# Fitting a helical minibinder to ribosomal protein uL24

How does a binder cover an oily patch that is surrounded by charges? Our site on uL24, a protein of the large ribosomal subunit of Bacillus subtilis, sets leucine, phenylalanine and proline side chains among lysines and glutamates. Covering nonpolar groups is generally favorable, but burying a charge without a partner is costly. All structures and binding changes here are computational predictions, not experimental observations.

Target sequence: MHVKKGDKVMVISGKDKGKQGTILAAFPKKDRVLVEGVNMVKKHSKPTQANPQGGISNQEAPIHVSNVMPLDPKTGEVTRVGYKVEDGKKVRVAKKSGQVLDK

Starting binder, 69 residues: SEKFREELREEIKDGFEYILRLYKEGKISDRKFYNYLEILLEMYEEDDLENETYYEMMKLYNEAKKKLQ

The two are predicted to dock like this:
């Protein structure tokens, strides 16, 4: 998976195209990511004494990982992910700038 | 398979731990924390993954629910 928890990403396709957000959770086994503020869906709340009518609220739902790309931390632009070896380990880099994406 | 389920459990747990850290740091609201836990709980339930992490999240979810009432 080209993105991970904590990455700042842009949505590049689908209904939320152009939105940016931080990955809160990544689910490689389902090819899904949960991105803050992205893929808002309606959910019905049960009535309570504090809110006796209940209600409809918007909340995030996971999206397919193909819909996002990370932002280059130096340029702020959308980037593809490349890899290189640093200190004997493979790290993610912004493909065009070479900027390391892993901390 | 059981390997798939174990890996998915760990993926959800990793997300929970990050979200919990953000919540404890004051970076996400009680409402958002509640909503994110609900998503993760539903993911556990969809694939019959329930374990110790699930019940810990359920406890925090119910506590957050009381704060929002």
């Amino acid at each position: 998976m080209h993105v991970k928890k904590g990455d700042k990403v842009m949505v590049i396709s689908g209904k939320d195209k152009g939105k940016q957000g931080t990955i809160l959770a990544a689910f490689p086994k389902k090819d899904r990511v949960l991105v803050e503020g992205v893929n808002m869906v309606k959910k019905h709340s049960k009535p309570t004494q504090a809110n006796p009518q209940g209600g409809i609220s918007n909340q995030e739902a996971p999206i397919h990982v193909s819909n996002v790309m990370p932002l280059d931390p130096k340029t702020g632009e959308v980037t593809r992910v490349g890899y290189k070896v640093e200190d004997g380990k493979k790290v993610r880099v912004a493909k065009k700038s070479g900027q390391v994406l892993d901390k | 398979s059981e390997k798939f389920r174990e890996e998915l459990r760990e993926e959800i747990k990793d997300g929970f731990e990050y979200i919990l850290r953000l919540y404890k740091e004051g970076k996400i609201s009680d409402r958002k924390f509640y909503n994110y836990l609900e998503i993760l709980l539903e993911m556990y339930e969809e694939d019959d993954l329930e374990n110790e992490t699930y019940y810990e999240m359920m406890k925090l979810y119910n506590e957050a629910k009381k704060k929002l009432q």

The binder meets the site mainly through its first two helices. Its I12, L40 and M43 gather around target F27, while its Y18, I19 and Y36 lie against target L24. Its acidic E7, D14 and D47 pair with target K29, K5 and K30, respectively, and both E38 and E42 pair with target K43. We compare each variant with the working design, meaning the best binder up to that point.

## 1. E42→G

Were the binder to take on E42→G, the predicted result would be essentially no change in binding. In helix 2, glycine gives up the salt bridge to target K43 and has no lasting contact of its own. Some packing is lost elsewhere, but binder E45 gains a hydrogen bond to target T48, and binder E46 pairs with target K30. These gains may offset the losses. The swap is not kept.

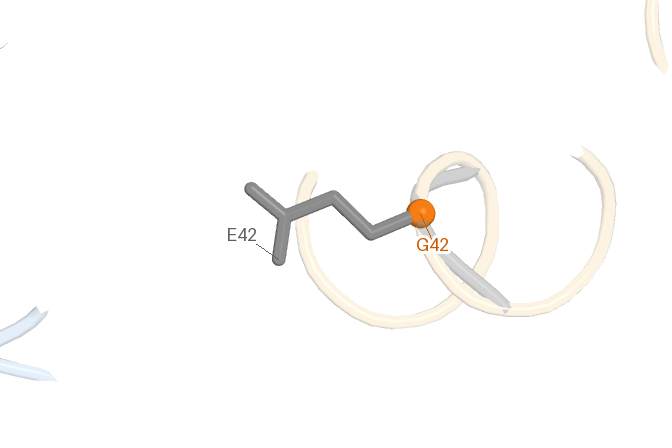
E42→G, with the old binder laid onto the new pose, the old side chain gray and the new residue orange; target residues, blue in close-ups, are too distant to appear here. In every panel, a dashed line is a polar contact in that particular model; only those that persist from model to model count as bonds in the text.

## 2. Y36→K

The binder bearing Y36→K is predicted to engage the target far less tightly than the working design does. The tyrosine, in helix 2, rests against target L24 and E60 and hydrogen-bonds to E60. With lysine, the binder has no reliable modelled placement. Lysine could in principle pair with the glutamate, but a flexible, charged chain is probably a poor substitute for a broad ring beside leucine. Y36 stays.

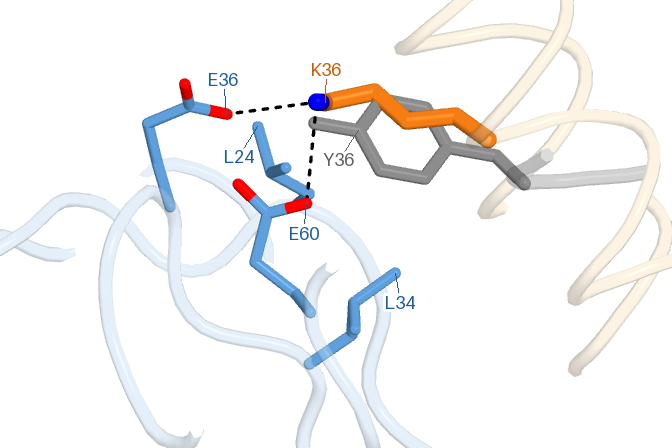
Y36→K, shown with target L24, L34, E36 and E60.

## 3. Y36→R

With Y36→R, the modelled association seems to deteriorate sharply. Arginine offers a flat end group and hydrogen-bond donors, yet no dependable complex emerges. As with lysine, we can infer that a charge complementary to target E60 does not make up for the tyrosine's fit against target L24. The swap is discarded.

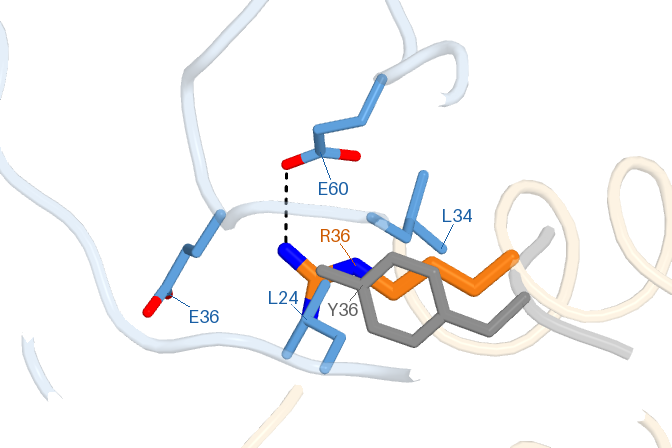
Y36→R amid target L24, L34, E36 and E60.

## 4. E38→D

Were the binder to adopt E38→D, we would expect about the same binding. The shorter acid in helix 2 keeps the salt bridge to target K43, loses the packing against it and adds a hydrogen bond to target Q59. A few packing contacts elsewhere also lapse. The trade appears roughly even, and the working design keeps E38.

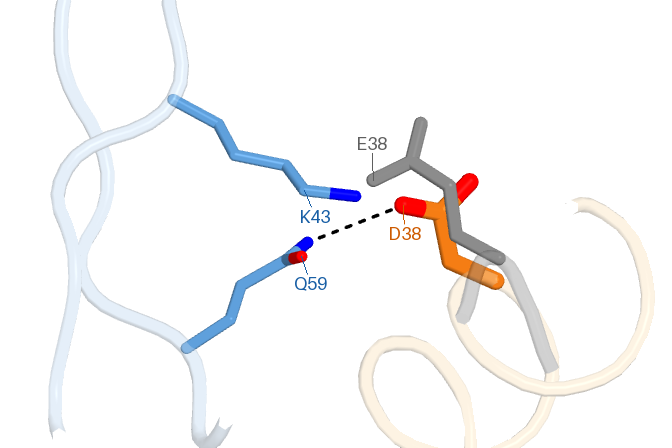
E38→D beside target K43 and Q59.

## 5. E11→W

The binder carrying E11→W is computed to hold the target much less tightly than the working design does. From helix 1, E11 lies along target F27, P28 and K29 and accepts a hydrogen bond from the K29 backbone. Tryptophan's side chain cannot accept that bond and needs much more room. Either could matter, but the variant's placement is too uncertain to tell. E11 remains.

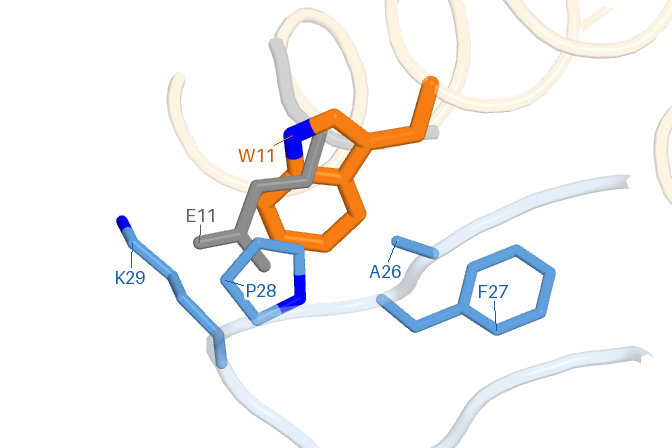
E11→W with target A26, F27, P28 and K29.

## 6. I12→W + E38→W

With I12→W + E38→W, predicted association deteriorates greatly. Beforehand, binder I12 sits against target F27 and binder E38 pairs with target K43; afterward, there is no trustworthy arrangement to inspect. Crowding around F27 is plausible, though we cannot separate the effects of the two tryptophans. Neither is kept.

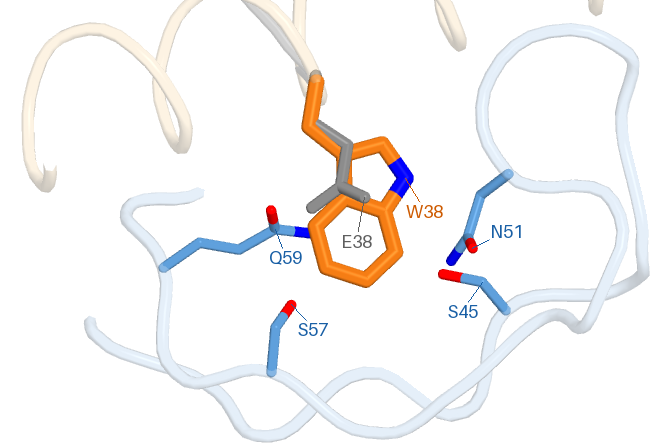
E38→W near target S45, N51, S57 and Q59, with the old binder laid onto the new pose.

## 7. F4→W + G15→M + I28→K + Y36→R

Were the binder to take on F4→W + G15→M + I28→K + Y36→R, the predicted result would be a large loss of binding. In the working design, F4 leans on target K29, G15 grazes target L24 and A25, and loop residue I28 just reaches target E36. The variant cannot be placed with confidence. Since replacing binder Y36 with arginine is very damaging alone, it may suffice to explain the loss, and we learn little about its companions. All are dropped.

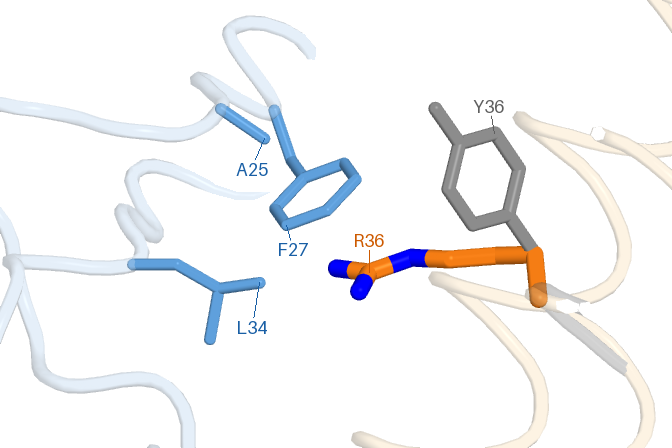
Y36→R with target A25, F27 and L34, the old binder overlaid on the new pose.

## 8. F4→E + L8→Y + N35→D + E38→S

The binder bearing F4→E + L8→Y + N35→D + E38→S is predicted to engage the target about as tightly as the working design does. Where binder L8 meets only target K30, tyrosine also reaches F27 and K29. Meanwhile, position 4 eases away from target K29, position 35 only skims target N58 and Q59, and position 38 loses its salt bridge to target K43. Gains and losses may cancel. The set is not adopted.

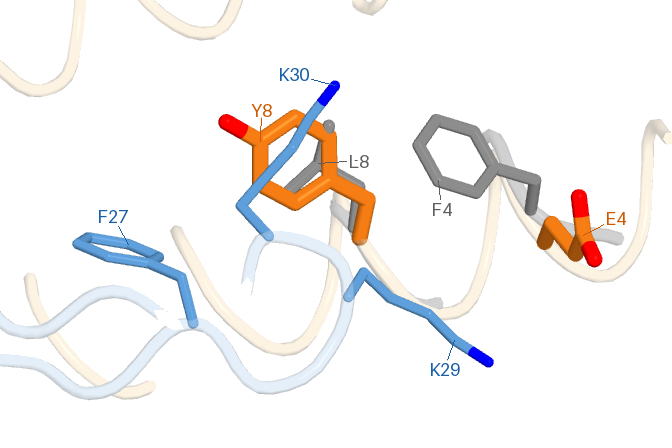
L8→Y and F4→E by target F27, K29 and K30, with the old binder laid onto the new pose.

## 9. D14→Q

With D14→Q, the computed association seems to hold. The neutral amide in helix 1 gives up the salt bridge to target K5 and scarcely meets it, and binder Y18 also loses contact with that lysine. A salt bridge open to water often contributes little, which may be the case here. The working design retains D14.

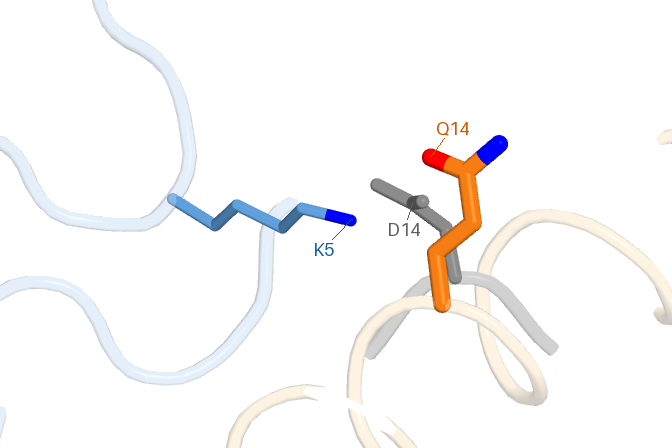
D14→Q next to target K5.

## 10. I28→R + Y36→E

Were the binder to acquire I28→R + Y36→E, we would expect much weaker binding. Binder I28 has only a glancing contact with target E36 to lose. At binder position 36, however, an acid replaces the ring against target L24 and might repel target E60. No convincing complex is obtained. This fits the earlier losses on replacing Y36, although neither swap is isolated. Both are rejected.

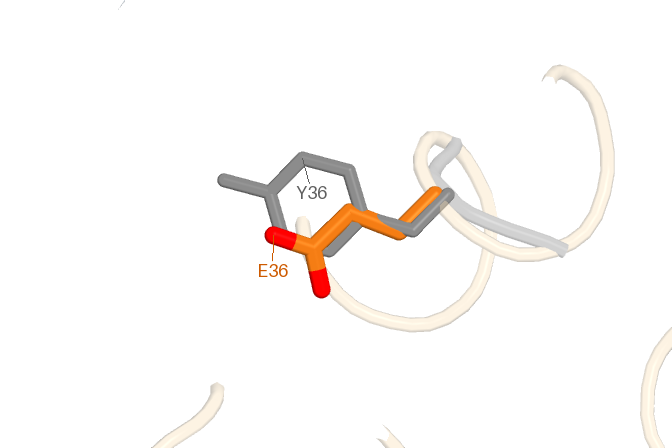
Y36→E, with the old binder overlaid on the new pose and no target residue near enough to draw.

## 11. L8→Y

The binder bearing L8→Y is predicted to engage the target more tightly than the working design does. This helix 1 position extends its contact from target K30 alone to F27, K29 and K30, although binder I39 loses touch with target P62. The larger ring probably helps by covering both the phenylalanine and the hydrocarbon stems of the lysines. Its companions in variant 8 apparently mask that benefit. L8→Y enters the working design.

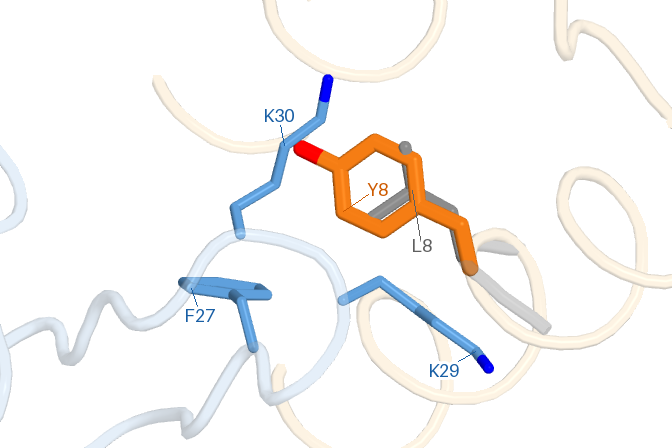
L8→Y with target F27, K29 and K30, the old binder laid onto the new pose.

## 12. F4→E + I28→F + E38→S + Y61→R

With F4→E + I28→F + E38→S + Y61→R, the modelled association seems to improve. In the binder's loop, F28 settles against target L24, whereas isoleucine only brushes target E36. Binder M43 also gains contact with target P62.

The other positions change less. E4 still lies against target K29, and R61 in helix 3 preserves the hydrogen bond to the target A50 backbone. Binder E38 only grazes target N51 and Q59 in the working design, so serine has little to give up. Added cover for L24 is an attractive explanation, but no swap can be credited alone. All four are carried forward.

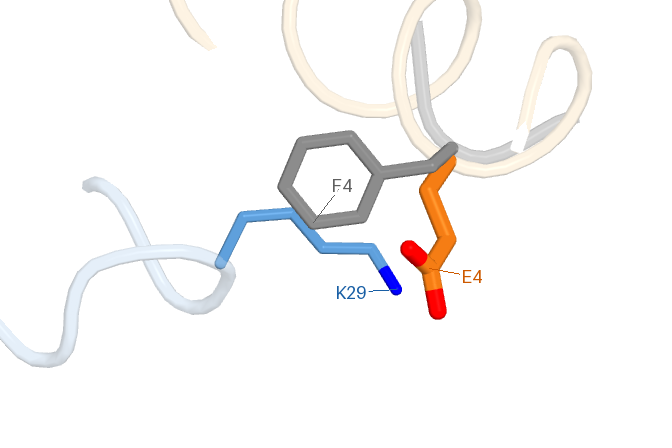
F4→E beside target K29.

## 13. E4→F + L41→I

Were the binder to take on E4→F + L41→I, the predicted result would be a slight improvement in binding. The restored phenylalanine rests on target K29, as the glutamate does, while I41 in helix 2 loses the leucine's contact with target A50. Binder N35 gains packing against target Q59, and binder M43 leaves target P62. These contacts do not clearly explain the small gain. Both swaps are kept.

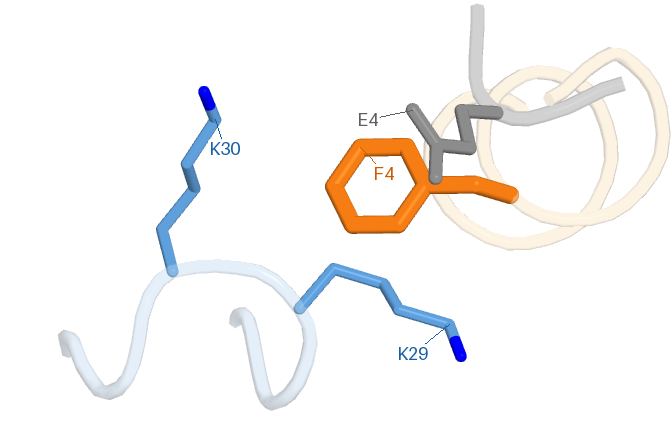
E4→F with target K29 and K30.

## 14. Y18→F

The binder carrying Y18→F is expected to hold the target about as tightly as the working design does. Either ring reaches from helix 1 to target K5, G6 and L24, suggesting that the hydroxyl adds little. Y18 is retained.

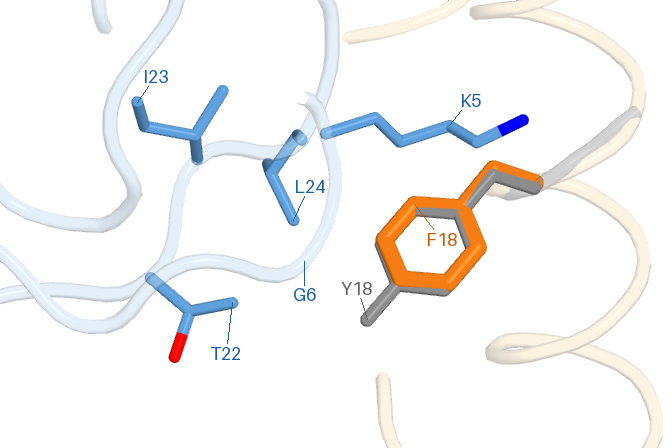
Y18→F among target K5, G6, T22, I23 and L24.

## What this target wants from a binder

The best design is variant 13, which differs from the start by L8→Y + I28→F + E38→S + L41→I + Y61→R. Its predicted binding is far better than the starting binder's, with moderate confidence in the modelled interface.

Final sequence: SEKFREEYREEIKDGFEYILRLYKEGKFSDRKFYNYLSILIEMYEEDDLENETYYEMMKLRNEAKKKLQ

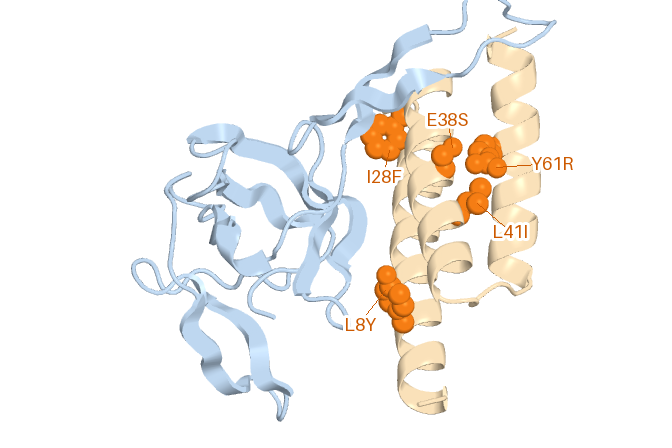
The whole final complex, with the target pale blue, the binder pale orange and side chains that differ from the start as orange spheres.

The predictions favor nonpolar cover for target F27 and L24. Around F27, that means binder I12, L40 and M43, with a tyrosine at position 8 that also spans target K29 and K30. Around L24, it means binder Y36, I19 and an aromatic ring at 18, with or without a hydroxyl. Binder F28 joins this cluster, though its support comes only from a combined swap.

Among polar contacts, the predictions favor keeping those made by side chains that also pack: binder E11 to the target K29 backbone, and binder Y36 to target E60. The acids at binder positions 14, 38 and 42 appear more negotiable. Avoid a charged residue at binder position 36, tryptophan at 11, and tryptophans at 12 and 38 together.